# Fitting a minibinder to a VOC family protein

How can a small helical protein cover a surface where greasy tryptophan rings lie beside charged arginines and proline-rich loops? It has to shield nonpolar atoms from water without leaving charges and backbone groups short of partners. A site on a VOC family protein from Pseudomonadota poses this problem for a 64-residue minibinder. All structures and outcomes here are computed, and none rests on a binding measurement.

Target sequence: MMDPPKGLVNGIEQVCVVVNDLDQTIENFVEKAGIGPWAVYTYAPPDLTNMKVRGKEVAYGMRLALAWTGSFMWEVIQPLEGPSIYREFLDRYGEGMHHVLVRHTCDSMADAIAEFERRGCPPCMEGSYKGTNFAYVETDGPLKMILELVERPTYPGYRRPDPERWYPYAPEVPFT

Starting binder: MSREATERARELLEKYAEELDPEVAEALRAAIEAGNASQYYMIFFMYGNADPEDMRELADEISR

Predicted complex (target, then binder):
Amino acid sequence: MMDPPKGLVNGIEQVCVVVNDLDQTIENFVEKAGIGPWAVYTYAPPDLTNMKVRGKEVAYGMRLALAWTGSFMWEVIQPLEGPSIYREFLDRYGEGMHHVLVRHTCDSMADAIAEFERRGCPPCMEGSYKGTNFAYVETDGPLKMILELVERPTYPGYRRPDPERWYPYAPEVPFT
Amino acid sequence: MSREATERARELLEKYAEELDPEVAEALRAAIEAGNASQYYMIFFMYGNADPEDMRELADEISR
Repeated sequence: MMDPPKGLVNGIEQVCVVVNDLDQTIENFVEKAGIGPWAVYTYAPPDLTNMKVRGKEVAYGMRLALAWTGSFMWEVIQPLEGPSIYREFLDRYGEGMHHVLVRHTCDSMADAIAEFERRGCPPCMEGSYKGTNFAYVETDGPLKMILELVERPTYPGYRRPDPERWYPYAPEVPFT
Repeated sequence: MSREATERARELLEKYAEELDPEVAEALRAAIEAGNASQYYMIFFMYGNADPEDMRELADEISR
């Protein structure tokens, strides 16, 4: 055992699949599993910022969709132009489960990233979208899955960005 | 189980009521009254700006 037994990870918040066709995939989730409705977004420059792959500044984009069962989040990502670990995954393995978003016990995402790196799992991709910071740590060798970390805004008055659309229907939330 | 999560969600709605847009609060109230955990969690996540610890506790209660 290389590190003291600390609960660095204390929860799972999301599973993500990376796919070639987001629209078909969320349709399948609704039809085959009743998972929906889905909030659909396009993450790309200029709204997608601070992008790095293994420390190298890059520009990438993706379409993504989110849905919930209880407090658990489902994500579908279709990579767009540019280098990203989503693109790498599709090119090497095809469509499939890509990452798990985990809850960490550190005071900040930066501290969690540093601790994963100290444990031999450095960050492999980073980005920011309208106040939310995300990072992936290279855990796929030892853990057989990629872990994602996020840091969301907590300041008063912050609102999550509206999705470009919902599928198959908008939820009953008045301001969307 | 989900009853306890719904009570927790009601407590959070009360705590954050003055910070929420009235339309968001009404949607939360409706989802909470229906006991629809997916919906009230999604609404808090997307449109409420509850403290992360409160969201974590709600998530944990929903998962019990």

Each design is made from, and compared with, the parent sequence, meaning the best one so far.

## Contacts with the target's loops

Binder Ala37, in helix 3, only grazes target Gly70. What does A37G do?

Prediction: The design underperforms the parent sequence in silico. Glycine keeps the same faint contact, so the interface offers no explanation, though its flexibility may destabilize the helix.

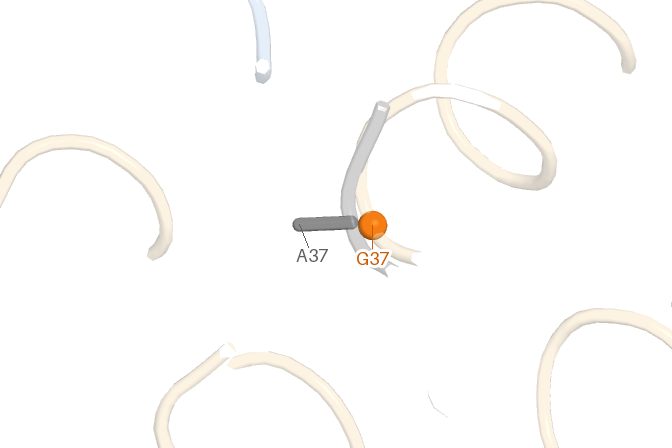
A37G is shown with no target residue near enough to draw; close-ups colour the old side chain gray, the new one orange and target residues blue. Here and below, any dashes link polar atoms that lie close in one sampled model; the text goes by what most predictions agree on, which may be fewer bonds.

In helix 2, binder Glu23 rests against target Pro174. How does E23L fare?

Prediction: It roughly ties with the parent in silico and is not kept. Leucine still meets Pro174, but binder Asp21 loses its salt bridge to target Arg159, and binder Asn49 leaves target Thr154 and Tyr155. Position 23 seems not to need a charge.

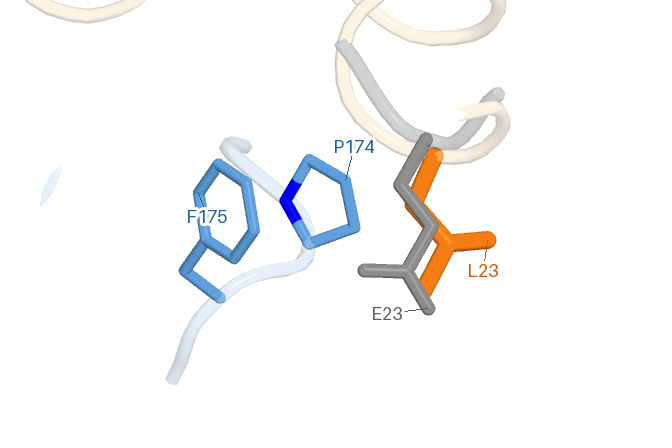
E23L is shown with target Pro174 and Phe175.

Binder Ala59, in helix 4, hydrogen-bonds through its backbone to target Ser71. What follows from A59Q?

Prediction: In silico, this change underperforms. The binder cannot be placed reliably, so it is only an inference that glutamine is too long for this spot.

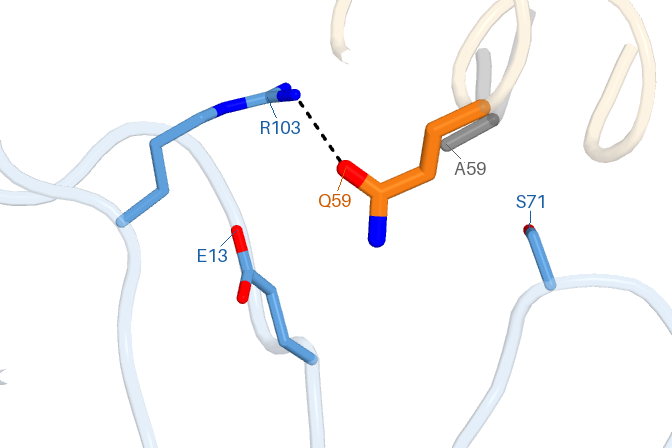
A59Q appears beside target Glu13, Ser71 and Arg103.

Binder Tyr47, in helix 3, lies against target Val173 and Phe175. What is the effect of Y47Q?

Prediction: The design comes out about level in silico, and the parent stays. Glutamine merely brushes target Tyr158, Arg159 and Arg160. Binder Met46 loses its backbone hydrogen bond to Arg160, and binder Asn49 its contacts with target Thr154 and Tyr155. The contacts do not explain why this costs so little.

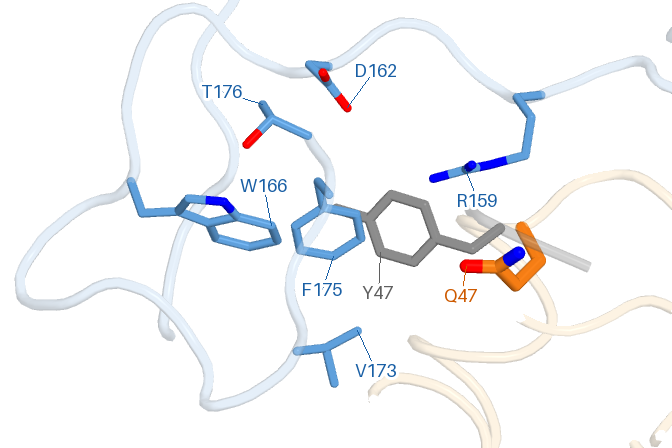
Y47Q is drawn with target Arg159, Asp162, Trp166, Val173, Phe175 and Thr176.

## Around target Trp68 and Ser71

Binder Phe45, in helix 3, presses on target Trp68, Met73 and Arg152, while its backbone hydrogen-bonds to target Arg160. How does F45M compare?

Prediction: Methionine underperforms phenylalanine in silico, and no dependable binding arrangement emerges. Although nonpolar, its flexible, unbranched chain may define the fit less well.

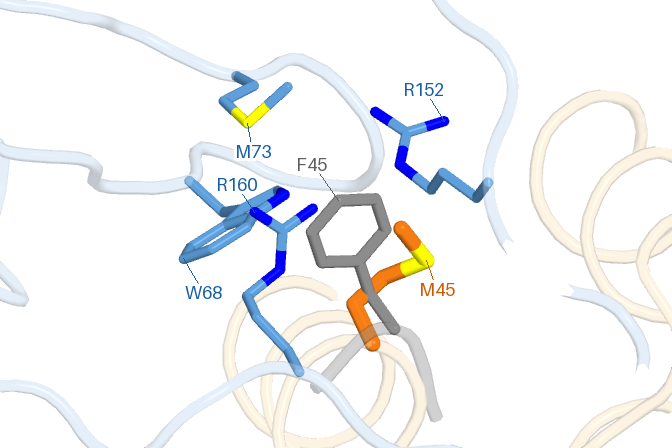
F45M is shown among target Trp68, Met73, Arg152 and Arg160.

What happens when binder Ala59, with its backbone bond to target Ser71, takes the nonpolar change A59L?

Prediction: The design underperforms by a wide margin in silico, and its placement is uncertain. Since both a polar and a nonpolar replacement lose ground, size is the likely problem.

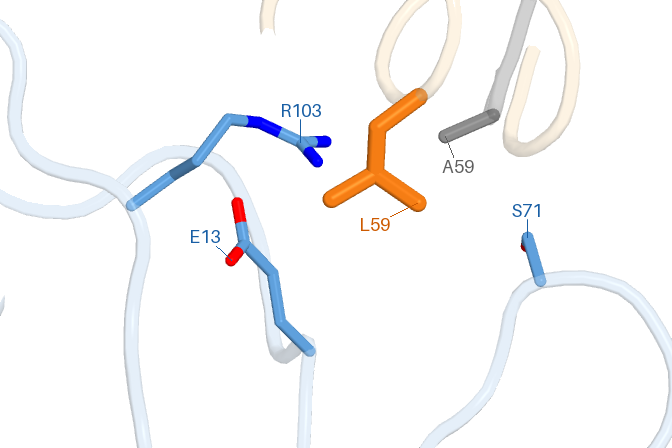
A59L appears with target Glu13, Ser71 and Arg103.

Binder Met46, in helix 3, touches target Trp68 and shares a backbone-to-backbone hydrogen bond with target Arg160. What does M46Q do?

Prediction: It underperforms in silico, without a trustworthy model of the complex. Glutamine is similar in length to methionine, which suggests that a polar amide is unwelcome beside the tryptophan.

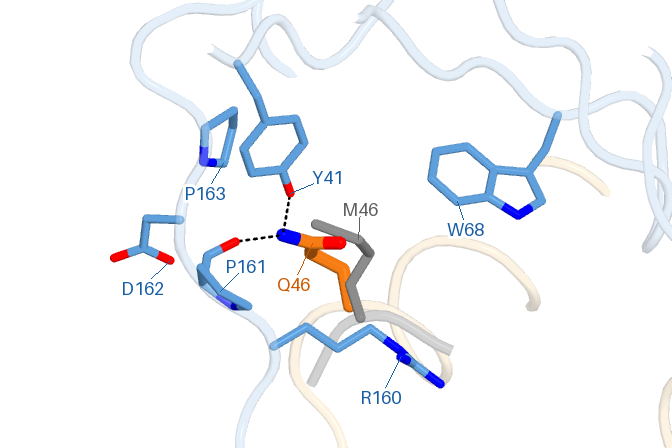
M46Q is drawn with target Tyr41, Trp68, Arg160, Pro161, Asp162 and Pro163.

Binder Phe45 still sits against target Trp68, Met73 and Arg152. What comes of F45L?

Prediction: This design outperforms the parent sequence in silico and replaces it. Leucine nestles against target Trp68 and Arg160, bonding backbone to backbone with the latter, and the binder shifts. Binder Ala27 now meets target Glu172, binder Met42 reaches target Pro37, and binder Gln39 hydrogen-bonds to the backbone of target Pro171. Binder Asp21, Glu23 and Ile43 give up target Arg159, Pro174 and Val173, respectively. A compact, branched side chain may let the helix settle better than either a ring or methionine does.

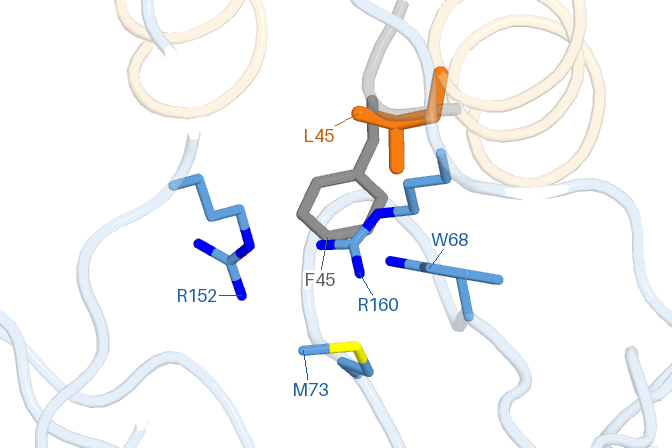
F45L is shown among target Trp68, Met73, Arg152 and Arg160.

## The flanking loops

In the shifted complex, binder Ala27 of helix 2 contacts target Glu172. How does A27V fare?

Prediction: Valine outperforms alanine in silico and joins Leu45 in the parent sequence. It keeps the Glu172 contact, while binder Gln39 gains a hydrogen bond to that residue's backbone. Binder Met46 trades target Pro163 for Trp68, and binder Tyr47 loses a hydrogen bond to target Trp166. The added bulk may adjust how neighbouring helix 3 sits.

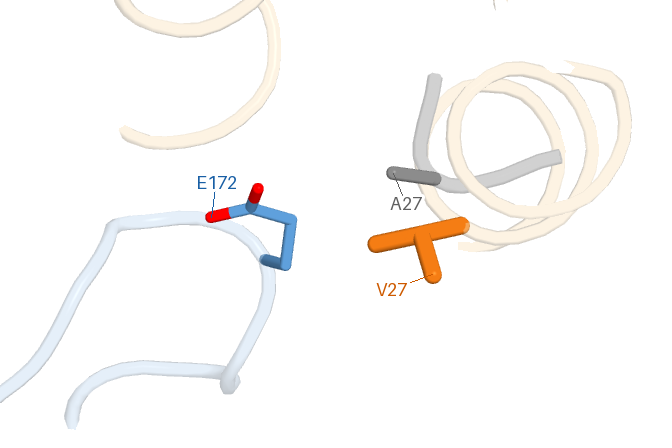
A27V appears beside target Glu172.

Binder Pro52, in helix 4, leans on target Thr154. What is the effect of P52H?

Prediction: In silico, the design underperforms badly and has no reliable docking position. Proline's compact, rigid ring may both shape the helix and fit this loop in a way histidine cannot.

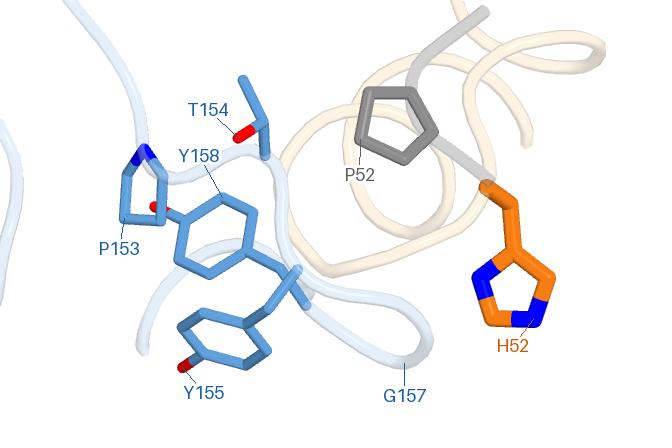
P52H is overlaid on the parent's pose, with target Pro153, Thr154, Tyr155, Gly157 and Tyr158.

Asp51, in a binder loop, makes only glancing contact with target Pro156. What does D51I do?

Prediction: The change underperforms heavily in silico, leaving the binding geometry unresolved. So faint a contact cannot account for this. Aspartate often caps the start of a helix, so it may be supporting the binder's own fold.

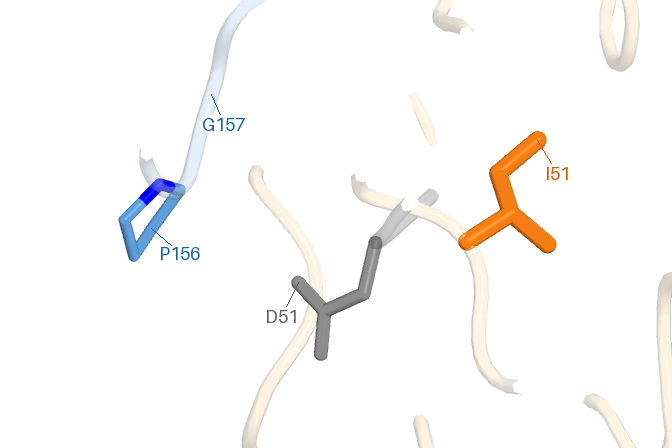
D51I is drawn with target Pro156 and Gly157.

## Helices 3 and 4 against the target's strands

Binder Leu45 lies against target Trp68 and Arg160. How does L45K compare?

Prediction: Lysine greatly underperforms leucine in silico. It retains the Trp68 contact and a backbone hydrogen bond to Arg160, but brings positive charge close to target Arg152 and Arg160, making repulsion a likely cause. Binder Tyr41 gains contact with target Gly70, while binder Gln39, Met46 and Asn49 lose links to target Glu172, Arg159 and Gly157, respectively.

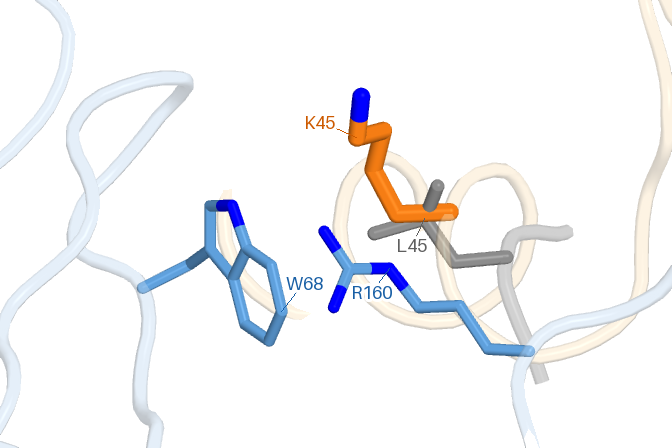
L45K is shown with target Trp68 and Arg160.

Binder Met42, in helix 3, fits among target Pro37, Trp68, Trp166 and Pro171. What follows from M42W?

Prediction: The design underperforms severely in silico, and no convincing placement is found. A rigid double ring is probably too large for a space that methionine can bend into.

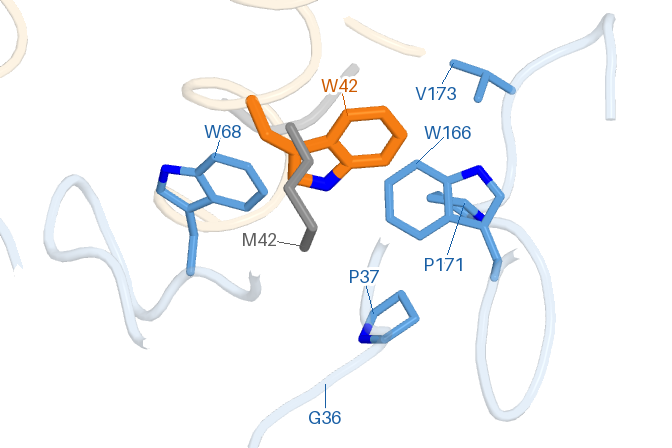
M42W appears among target Gly36, Pro37, Trp68, Trp166, Pro171 and Val173.

Binder Arg56, in helix 4, lies against target Arg103 despite their shared positive charge. What does R56K do?

Prediction: The two designs perform about equally in silico, so arginine stays. Lysine hardly reaches Arg103, and binder Ser63 loses its hydrogen bond to target Ser71. Reduced repulsion may offset the lost contacts.

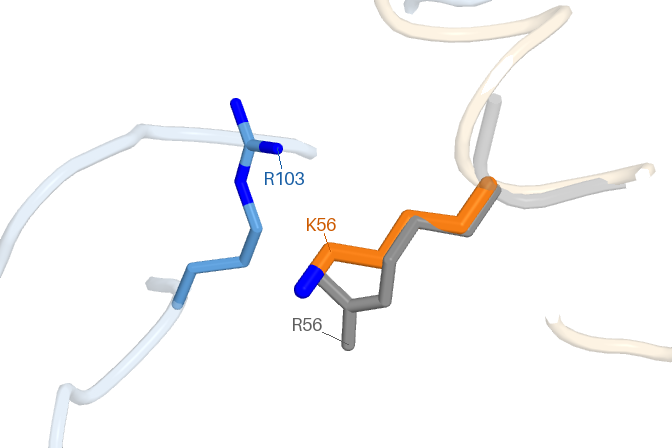
R56K is drawn beside target Arg103.

Binder Ser38, in helix 3, hydrogen-bonds to the backbone of target Gly70. How does S38N fare?

Prediction: It underperforms the parent in silico. Asparagine keeps the bond and adds contact with target Thr69, but binder Met46 comes away from target Trp68. The larger side chain may nudge the helix off a more valuable contact.

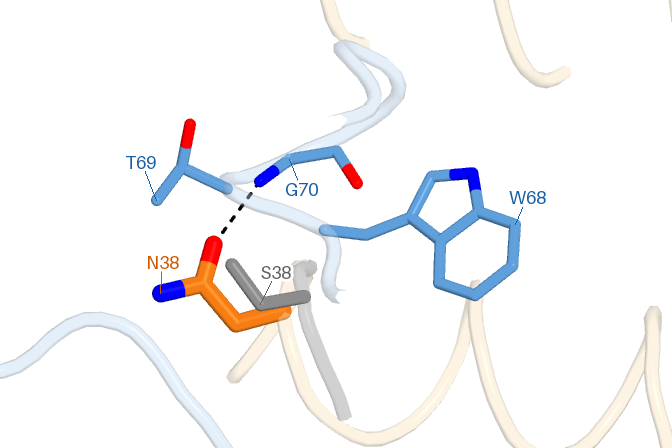
S38N is shown with target Trp68, Thr69 and Gly70.

Binder Met46 now touches target Trp68, Arg160 and Trp166, with a backbone hydrogen bond to target Arg159. What comes of M46F?

Prediction: In silico, this design outperforms the parent sequence, and the change is kept. Phenylalanine loses the Arg159 bond but holds the other contacts and adds target Ala39 and Pro163. Binder Asp51 also settles against target Pro156. The broad ring probably fills this largely nonpolar hollow more completely, consistent with the poorer result for polar glutamine.

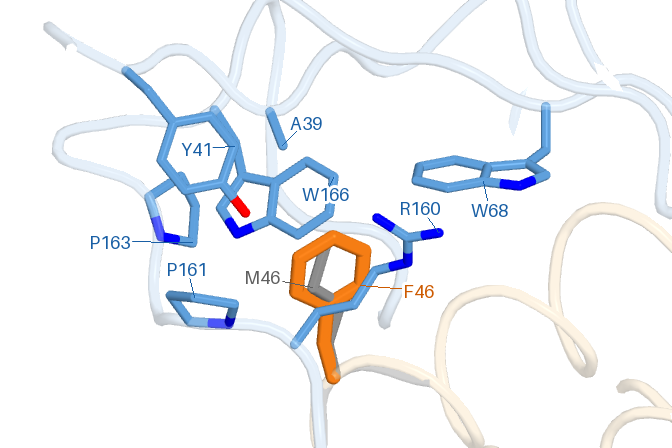
M46F appears among target Ala39, Tyr41, Trp68, Arg160, Pro161, Pro163 and Trp166.

## The whole interface

The best design carries A27V, F45L and M46F. It far outperforms the starting binder in silico, and its interface is predicted with confidence.

Final binder: MSREATERARELLEKYAEELDPEVAEVLRAAIEAGNASQYYMIFLFYGNADPEDMRELADEISR

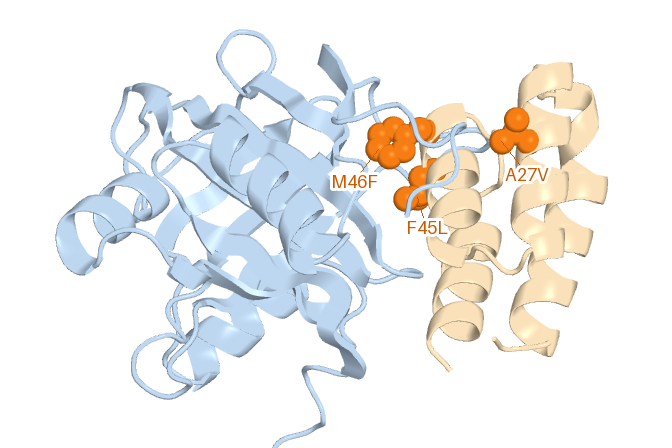
The final complex shows the target in pale blue and the binder in pale orange, with side chains that differ from the start as orange spheres.

The predictions favor a nonpolar face on binder helix 3, centred on target Trp68. Alongside binder Tyr41, that face has pliable methionine at 42, branched leucine at 45 and aromatic phenylalanine at 46. Around it, they favor valine at binder position 27, small residues at 38 and 59, and retaining Ala37, Asp51 and Pro52. Hydrogen bonds from binder Gln39 and a salt bridge from binder Asp60 to target Arg103 also appear in the model, though no change tests them directly. Binder positions 23, 47 and 56 each tolerate the one replacement tried.

The predictions argue against positive charge at binder position 45 beside the target's arginines, methionine at that same position, a polar amide at 46, and extra bulk at 38, 42, 52 or 59.